# Nanobody mutations against a YjcQ family protein

The target is a YjcQ family protein from Bacillota.

Target sequence: MNRKRAMYALLREIERGNEPTFKDFGLTNEMFGEIVELAMNEKLIADAIVKRAGCGNKVIYVILSNAKITMRGLDYLEENSALKKAYKGVKEIISWIH

Starting nanobody, numbered sequentially along the chain like the target: EVQLQESGGGLVQAGGSLRLSCAASGSISSIYLTGWYRQAPGKQREVVAVIFSDGSTNYVDSVKGRFTISRDNAKNTVYLQMNSLKPEDTAVYYCNVHSRPDPRKEEWGKGTLVTVSS

A model of the two together, with the target as the first chain:
């Protein structure tokens, strides 16, 4: 899975006001949660929830319904503008990142 | 606002089964995610199973294969079928919901006690 493309797709959909899911990315909850956590830790997005539980501390669910792109997230999209032409939207995420 | 009422708890021997119910009322059309949590004495409350509005589910590893979360939309009720119960499953079980527009706000039931004896 191409992590830079996955991050770009995540940020673009949130910037567009959409609520992408792990199914849109063809990812497990764990892999999707890792990408969302990275985006939050780098302050590219805000107000996402990643819930972990159990002795393995695995991701149980991700909630993006109030997630917002930050100014740093917008800068990220601009700095990676070469990906803009390649990214075709939510229905093409799986083929684009896998 | 959503009101939640759990039922189905009780005393059961190890290896036995129980089915918990979580009946929802109020602003139920806004529910994004329903979960079952449990809290054993002296431990933090922890999610064990969730069901999303689209019907997809997830579980903590310790209950996979033994517990099944399901939903009956006609009754506005979410179930937790608990099979092959172990003493370590003993806890107060809570259902909760995350609702739109702000799913960061959670609403909780009062809980139902499950005691599993050896």
């Amino acid at each position: 899975m191409n992590r830079k493309r996955a991050m770009y797709a995540l940020l673009r959909e949130i910037e567009r006001g959409n609520e992408p899911t792990f199914k849109d990315f063809g990812l497990t909850n764990e892999m999707f949660g890792e990408i969302v956590e990275l985006a939050m830790n780098e302050k590219l997005i805000a107000d996402a929830i990643v819930k972990r539980a159990g002795c393995g501390n695995k991701v149980i669910y991700v909630i993006l319904s109030n997630a917002k792109i930050t100014m740093r997230g917008l800068d990220y999209l601009e700095e990676n503008s070469a990906l803009k032409k390649a990214y075709k939207g939510v229905k093409e995420i799986i083929s684009w990142i896998h | 606002e959503v009101q939640l009422q759990e039922s189905g708890g009780g005393l059961v021997q190890a290896g036995g089964s129980l089915r918990l119910s979580c009946a929802a009322s109020g602003s139920i059309s806004s529910i994004y995610l329903t979960g079952w949590y449990r809290q054993a004495p002296g431990k933090q409350r922890e999610v064990v199973a969730v069901i999303f509005s689209d019907g997809s589910t997830n579980y903590v590893d310790s209950v996979k294969g033994r517990f099944t979360i399901s939903r009956d939309n006609a009754k506005n009720t979410v179930y937790l079928q608990m099979n092959s119960l172990k003493p370590e499953d003993t806890a107060v079980y809570y259902c909760n919901v995350h609702s739109r527009p702000d799913p960061r706000k959670e609403e909780w039931g009062k809980g139902t006690l499950v005691t599993v004896s050896s």

All structures and effects here come from comparing computer predictions, and none has been measured.

## Tyr32Phe + Asp54Gly

Problem: What happens when Tyr32Phe in CDR1 is combined with Asp54Gly in CDR2?

Solution: The calculation strongly disfavors the pair, so the starting design stays. Tyr32 hydrogen bonds to target Glu19 and rests against target Ile63, while Asp54 forms a salt bridge with target Lys23. The mutant lacks both polar groups and cannot be placed reliably on the target. Either loss could be responsible.

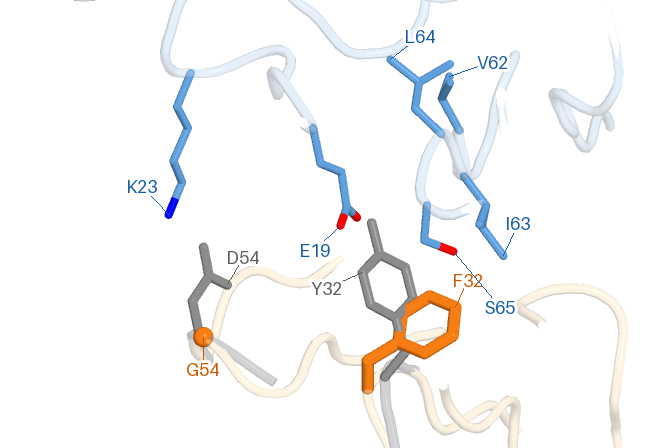
Tyr32Phe + Asp54Gly near target Glu19, Lys23 and Ile63, with old side chains gray, new ones orange and target residues blue. The close-ups each come from a single predicted structure, whose polar contacts are dashed; a bond that most other predictions lack is treated as absent in the text.

## Val50Met + Asp102Met

Problem: How do two methionines fare, Val50Met in CDR2 and Asp102Met in CDR3?

Solution: They are expected to reduce affinity sharply and are dropped. Val50 sits against target Ile60 and Tyr61, and Asp102 hydrogen bonds to target Asn66. Methionine may crowd the first site and is a poor hydrogen bond partner at the second, but no dependable complex emerges to show which matters.

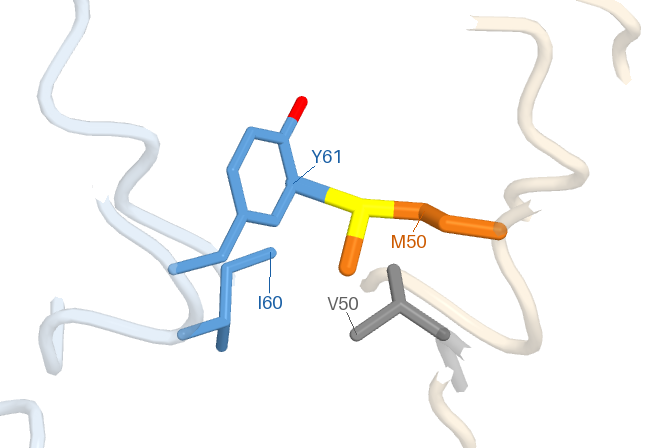
Val50Met beside target Ile60 and Tyr61.

## Leu33Ile + Val50Pro

Problem: What does Leu33Ile in CDR1 do together with Val50Pro?

Solution: Predicted affinity is about unchanged, and the starting design is retained. Pro50 touches target Ile60 and Tyr61 as valine does, and Ile33 adds target Ile63 to leucine's contact with Tyr61. Elsewhere, binder Glu106 gains a salt bridge to target Lys51, but several framework contacts disappear and binder Lys64 approaches the like-charged target Lys58. Gains and losses may cancel.

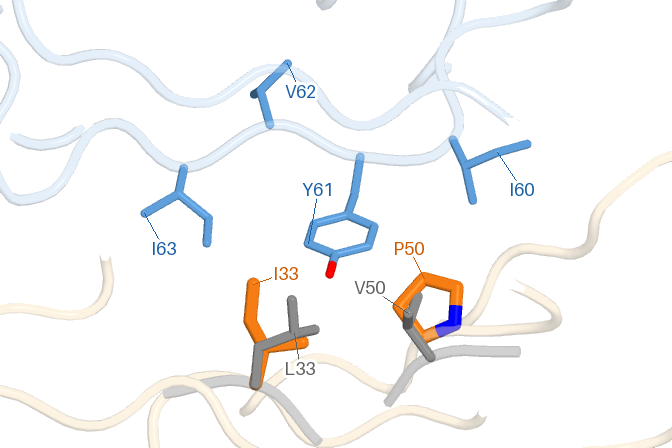
Leu33Ile + Val50Pro with target Ile60, Tyr61 and Ile63.

## Leu33Tyr + Tyr59His

Problem: How does the design respond to Leu33Tyr plus Tyr59His in CDR2?

Solution: This mutant is heavily disfavored and set aside, with no trustworthy binding geometry. Leu33 lies against target Tyr61, whereas binder Tyr59 only grazes target Ile60. A large ring at position 33 could crowd the interface, though the histidine cannot be cleared.

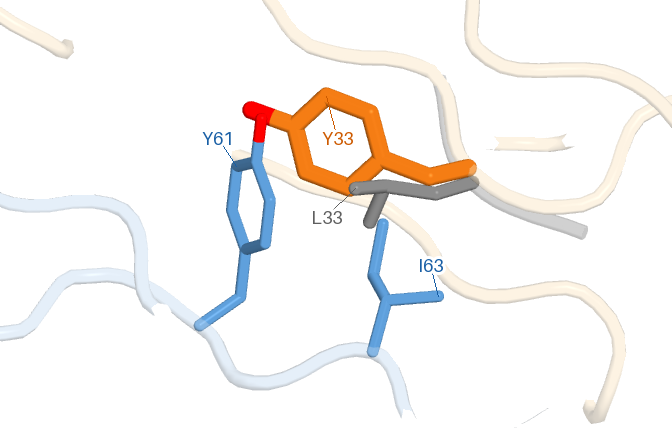
Leu33Tyr near target Tyr61 and Ile63.

## Asn58Asp

Problem: What follows from exchanging an amide for an acid in CDR2, with Asn58Asp?

Solution: A large drop in affinity is expected, and asparagine stays. Asn58 hydrogen bonds to the backbone of target Val59 and Ile60, part of a strand. Aspartate has nearly the same shape, but it is charged and cannot donate a hydrogen bond, which may explain why the mutant's placement becomes uncertain.

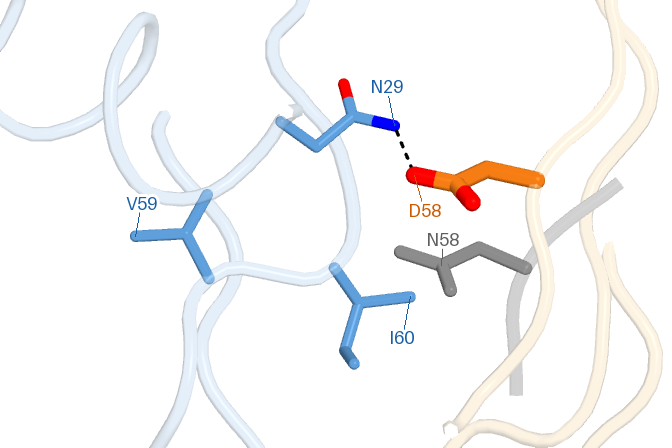
Asn58Asp with target Asn29, Val59 and Ile60.

## Ser56Lys + Arg104Pro

Problem: What is the effect of Ser56Lys in CDR2 alongside Arg104Pro in CDR3?

Solution: The calculation strongly disfavors them, and neither is kept. Ser56 brushes target Phe22 and Lys23, so lysine would bring like charges together. Proline removes Arg104's salt bridge to target Asp47 and restricts the loop. With no convincing complex, both remain possible causes.

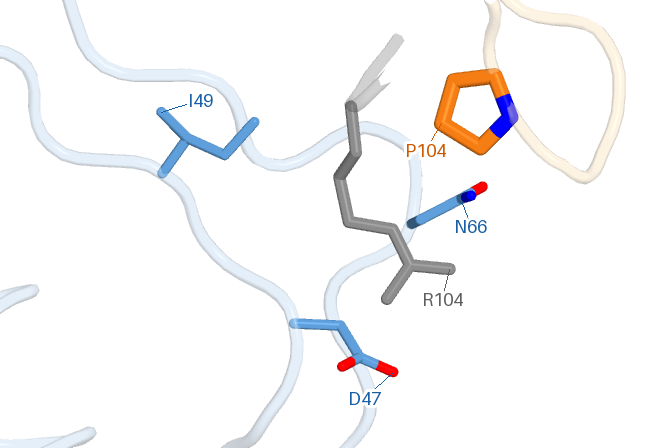
Arg104Pro near target Asp47, Ile49 and Asn66.

## Pro103Thr + Arg104Ser

Problem: What do two neighboring hydroxyls in CDR3, Pro103Thr + Arg104Ser, do?

Solution: They are expected to enhance affinity, and this mutant becomes the best design so far. Pro103 rests on target Ile63 and Ser65; threonine keeps the Ile63 contact and hydrogen bonds to target Glu19. Ser104 gives up arginine's contacts with target Asp47 and Ile49, but bonds to target Asn66 and, through backbone, to Ser65. The new hydrogen bonds may outweigh the lost salt bridge, though this comparison cannot credit either mutation alone.

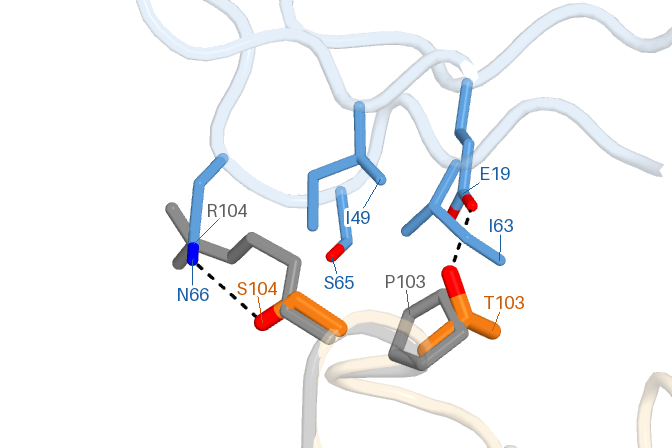
Pro103Thr + Arg104Ser with target Glu19, Ile49, Ile63, Ser65 and Asn66.

## His98Glu

Problem: With those two mutations in place, how does His98Glu in CDR3 perform?

Solution: It is expected to reduce affinity greatly, so histidine remains. His98 hydrogen bonds to target Tyr61 and lies against both Tyr61 and Ile63. Glutamate would replace that ring with a charge beside largely nonpolar side chains, a plausible reason why no reliable complex is predicted.

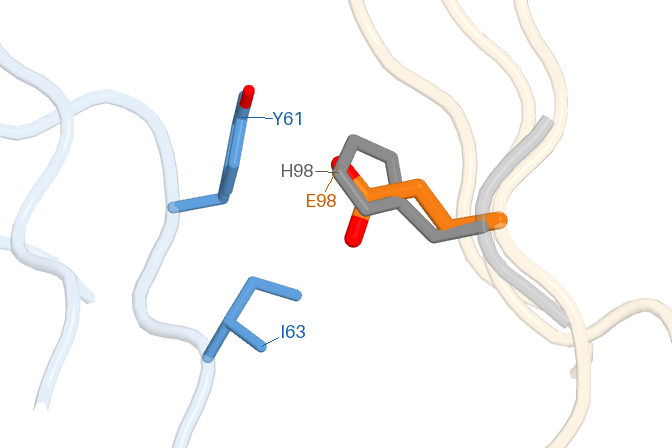
His98Glu beside target Tyr61 and Ile63.

## Tyr32Ser + Ser104Val

Problem: Where does Tyr32Ser + Ser104Val leave the design?

Solution: It is strongly disfavored by the calculation and discarded. Tyr32 now simply covers target Ile63, which serine may be too short to do. Valine lacks the hydroxyl of Ser104, a residue bonded to target Asn66. The mutant has no settled position on the target, and the two effects cannot be separated.

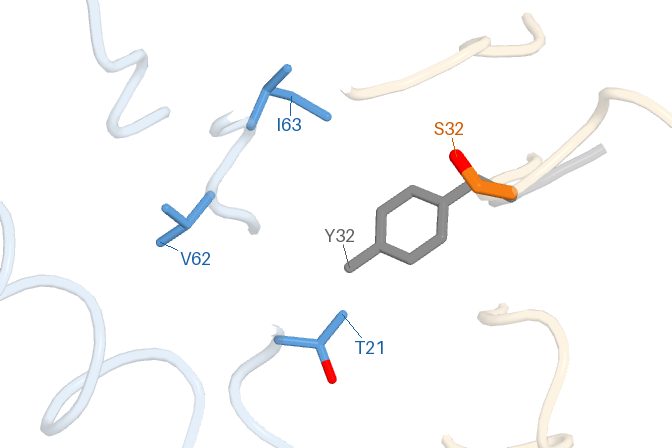
Tyr32Ser near target Thr21, Val62 and Ile63.

## Tyr32Lys

Problem: What does Tyr32Lys do by itself?

Solution: Expected affinity falls steeply, and tyrosine is kept. A flexible, charged chain probably covers target Ile63 less well than a ring, although the modelled complex is too uncertain to confirm this. Unlike the earlier pairs, this mutant shows that position 32 is sensitive on its own.

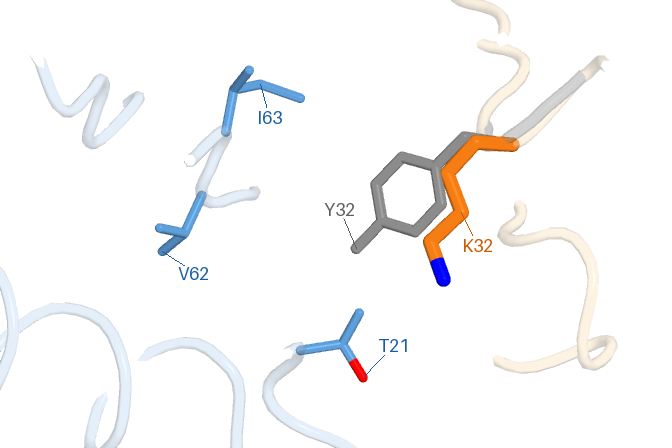
Tyr32Lys near target Thr21, Val62 and Ile63.

## Asn58Arg

Problem: How does a positive charge at position 58, Asn58Arg, compare?

Solution: The calculation disfavors it by a wide margin, so it is not adopted. Here Asn58 touches target Ile60 and hydrogen bonds to its backbone. Arginine can donate hydrogen bonds but is much longer, and it yields no credible complex. Taken with aspartate, this suggests that both length and bonding pattern matter.

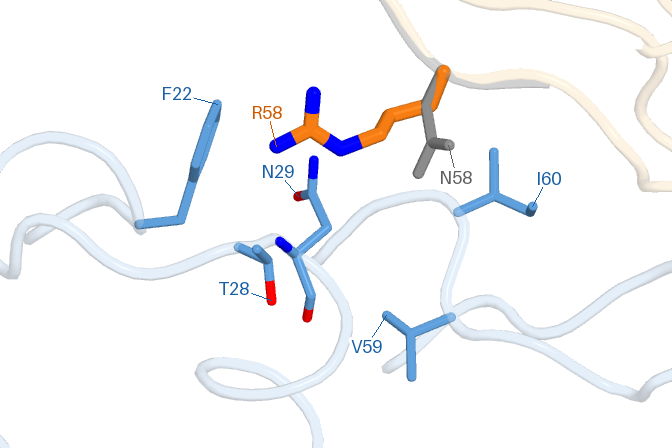
Asn58Arg with target Phe22, Asn29, Val59 and Ile60.

## Ser104Pro

Problem: What happens with Ser104Pro alone?

Solution: Affinity is expected to drop markedly, and serine stays. Ser104 bonds to target Ser65 through backbone and also to target Asn66. Proline has neither a hydroxyl nor a backbone NH, and its ring may force an unsuitable loop shape. The mutant cannot be positioned with confidence.

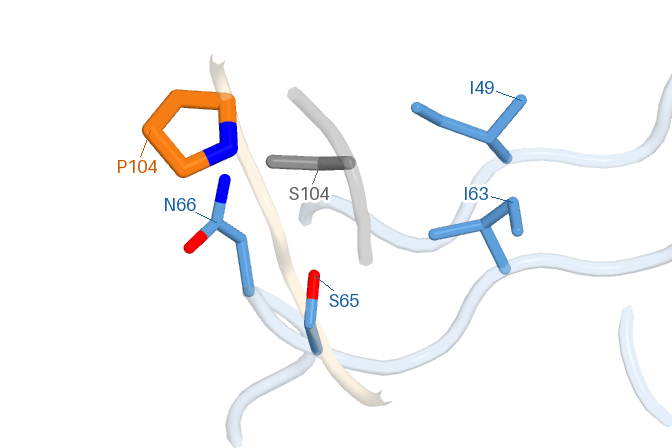
Ser104Pro with target Ile49, Ile63, Ser65 and Asn66.

## Ser104Arg

Problem: What comes of Ser104Arg, which restores the starting residue next to Thr103?

Solution: The calculation favors it, making it the best design so far. Arginine gives up serine's hydrogen bonds but recovers the salt bridge to target Asp47 and lies along Asp47 and Ile49. Meanwhile, binder Pro101 and Thr103 gain hydrogen bonds to target Asn66, so that partner is still served. This design differs from the start only by Pro103Thr, which isolates threonine as a predicted gain.

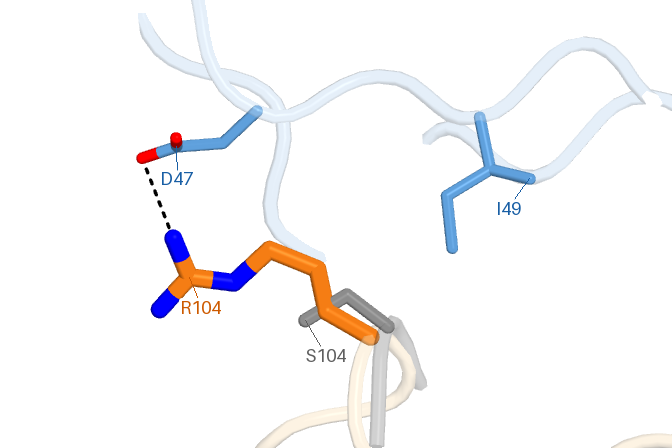
Ser104Arg with target Asp47 and Ile49.

## Thr103Ile

Problem: How does Thr103Ile, another branched side chain, affect this design?

Solution: It is expected to reduce affinity severely and is not carried forward. Thr103 now hydrogen bonds to target Ser65 and Asn66; isoleucine lacks the hydroxyl, and its complex is unreliable. Since the original proline supports a complex without a hydroxyl, extra bulk or altered loop shape probably contributes too.

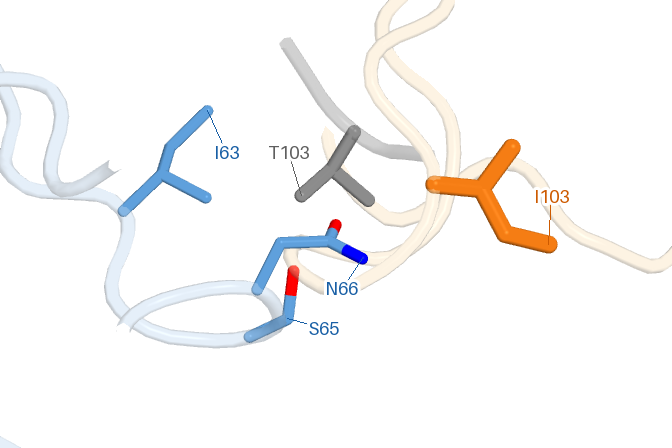
Thr103Ile near target Ile63, Ser65 and Asn66.

## Asp102Thr

Problem: What is the result of Asp102Thr, one step back along CDR3?

Solution: This mutation is disfavored, though less severely than Thr103Ile, and aspartate remains. Asp102 now hardly reaches target Asn66, and threonine makes no consistent target contact. Yet binder His98 loses its contacts with target Tyr61, and Pro101 loses its backbone bond to Asn66. Asp102 may therefore help hold the loop in shape.

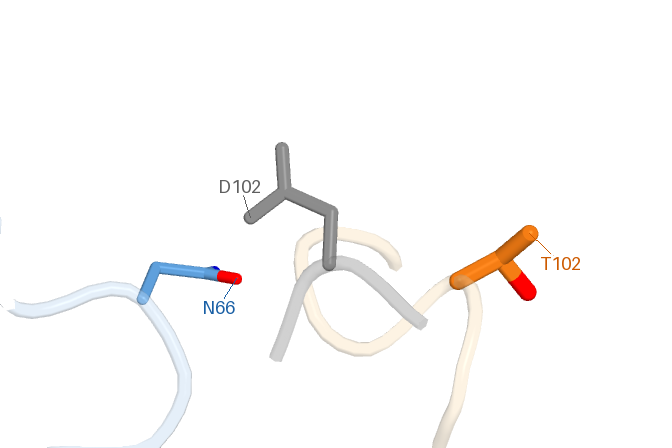
Asp102Thr near target Asn66.

## Asn58Phe

Problem: What does an aromatic ring do at position 58, in Asn58Phe?

Solution: The expected loss of affinity is large, so Asn58 is retained. Phenylalanine leans on target Ile60 but cannot replace the hydrogen bond to its backbone. In the framework, Val60 loses contact with target Ala53, and Asp61 loses its salt bridge to target Lys58. A new bridge from binder Glu106 to target Lys51 apparently does not compensate.

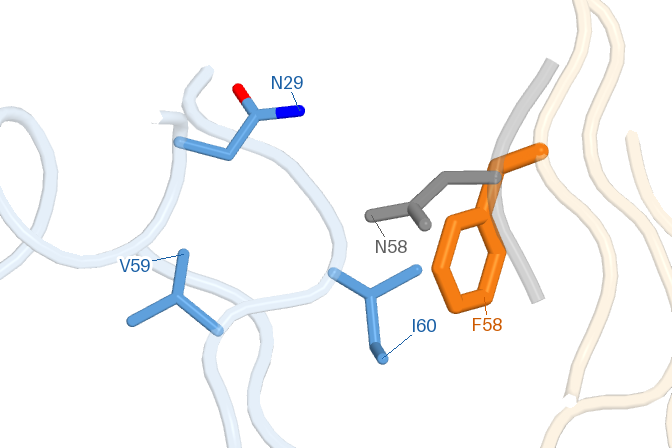
Asn58Phe with target Asn29, Val59 and Ile60.

## Val50Arg

Problem: How is the design affected by Val50Arg?

Solution: The mutant is strongly disfavored by the calculation, and valine stays. Arginine would push a long, charged chain into the space against target Ile60 and Tyr61, and no dependable arrangement is found. Since proline is tolerated alongside Leu33Ile, this site seems to suit compact, nonpolar residues.

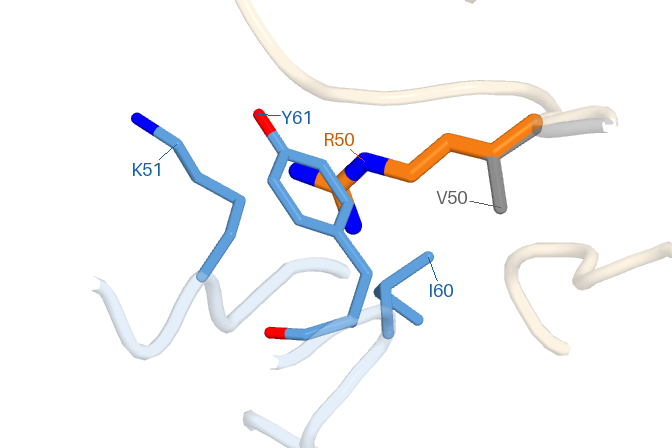
Val50Arg near target Lys51, Ile60 and Tyr61.

## Phe52Tyr

Problem: What does adding one hydroxyl in CDR2, through Phe52Tyr, change?

Solution: It is expected to enhance affinity and gives the best design so far. Phe52 contacts target Tyr61. Tyrosine keeps that contact, adds target Phe22, and hydrogen bonds to target Asn29 and the backbone of Val62. Binder Ser56 also engages target Phe22 and Lys23, and Asn58 bonds to the backbone of target Val59, although Tyr32 loses a contact with target Ser65. The hydroxyl seems to find polar partners without sacrificing the ring's packing.

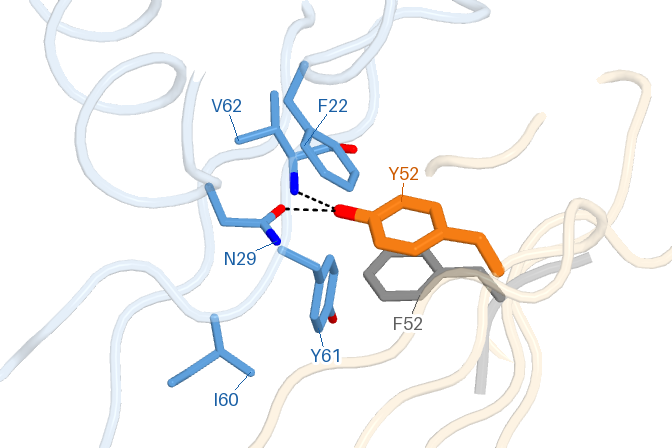
Phe52Tyr with target Phe22, Asn29, Tyr61 and Val62.

## Tyr52Val + Arg104Lys

Problem: What is the outcome of Tyr52Val together with Arg104Lys?

Solution: A major reduction in affinity is expected, and neither mutation is kept. Valine removes the ring and hydroxyl that engage target Phe22, Asn29, Tyr61 and Val62. Lysine preserves the charge facing target Asp47, though with different geometry. Valine looks the likelier cause, but the complex is uncertain and neither mutation is tested alone.

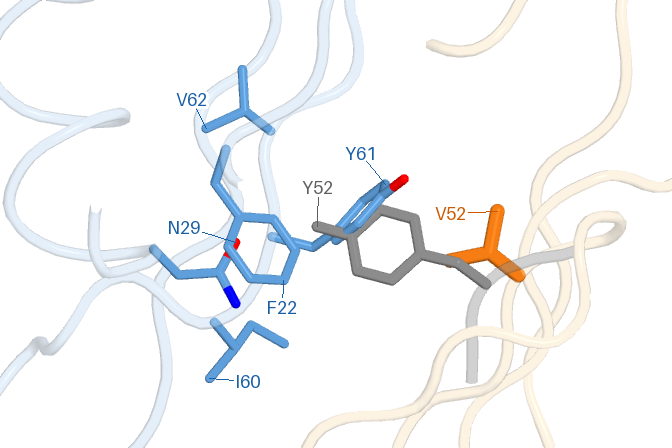
Tyr52Val with target Phe22, Asn29, Tyr61 and Val62.

## What this target wants from a binder

The best design overall carries Phe52Tyr + Pro103Thr. The calculation favors it strongly over the start and models its interface confidently.

Final sequence: EVQLQESGGGLVQAGGSLRLSCAASGSISSIYLTGWYRQAPGKQREVVAVIYSDGSTNYVDSVKGRFTISRDNAKNTVYLQMNSLKPEDTAVYYCNVHSRPDTRKEEWGKGTLVTVSS

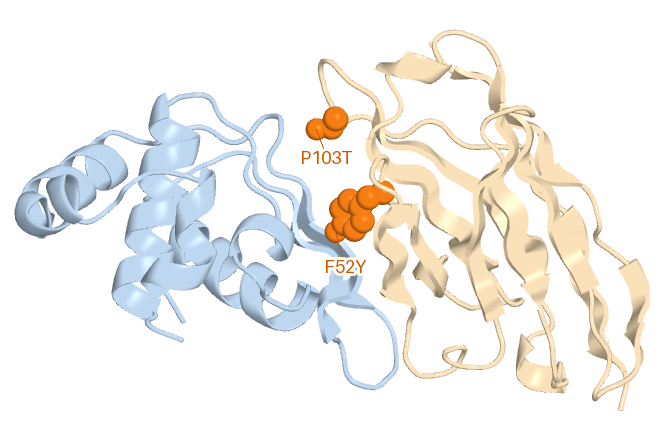
The final complex, with the target pale blue, the binder pale orange and the side chains that differ from the start as orange spheres.

The predictions favor close cover of target Ile60, Tyr61 and Ile63. The binder supplies compact, nonpolar residues at positions 33 and 50 and rings at Tyr32, Tyr52 and His98. Framework Val47 and Val60 extend the packing, and Tyr37 hydrogen bonds to target Tyr61.

They also favor well-placed, uncharged hydrogen bonding groups: Asn58 for the target's strand backbone, Tyr52 for target Asn29 and the Val62 backbone, and Thr103 for target Ser65 and Asn66. At position 104, arginine facing target Asp47 is preferred to serine, and Asp102 seems worth keeping for loop support. Binder Asp54, Asp61 and Arg100 pair with target Lys23, Lys58 and Glu19, respectively, though none is tested alone.

The calculation argues against lysine at binder position 32, arginine at 50, glutamate at 98, isoleucine at 103, proline at 104, and charged or bulky replacements for Asn58. The two mutations that last each add a hydroxyl within reach of polar target groups while keeping the residue in contact with the target.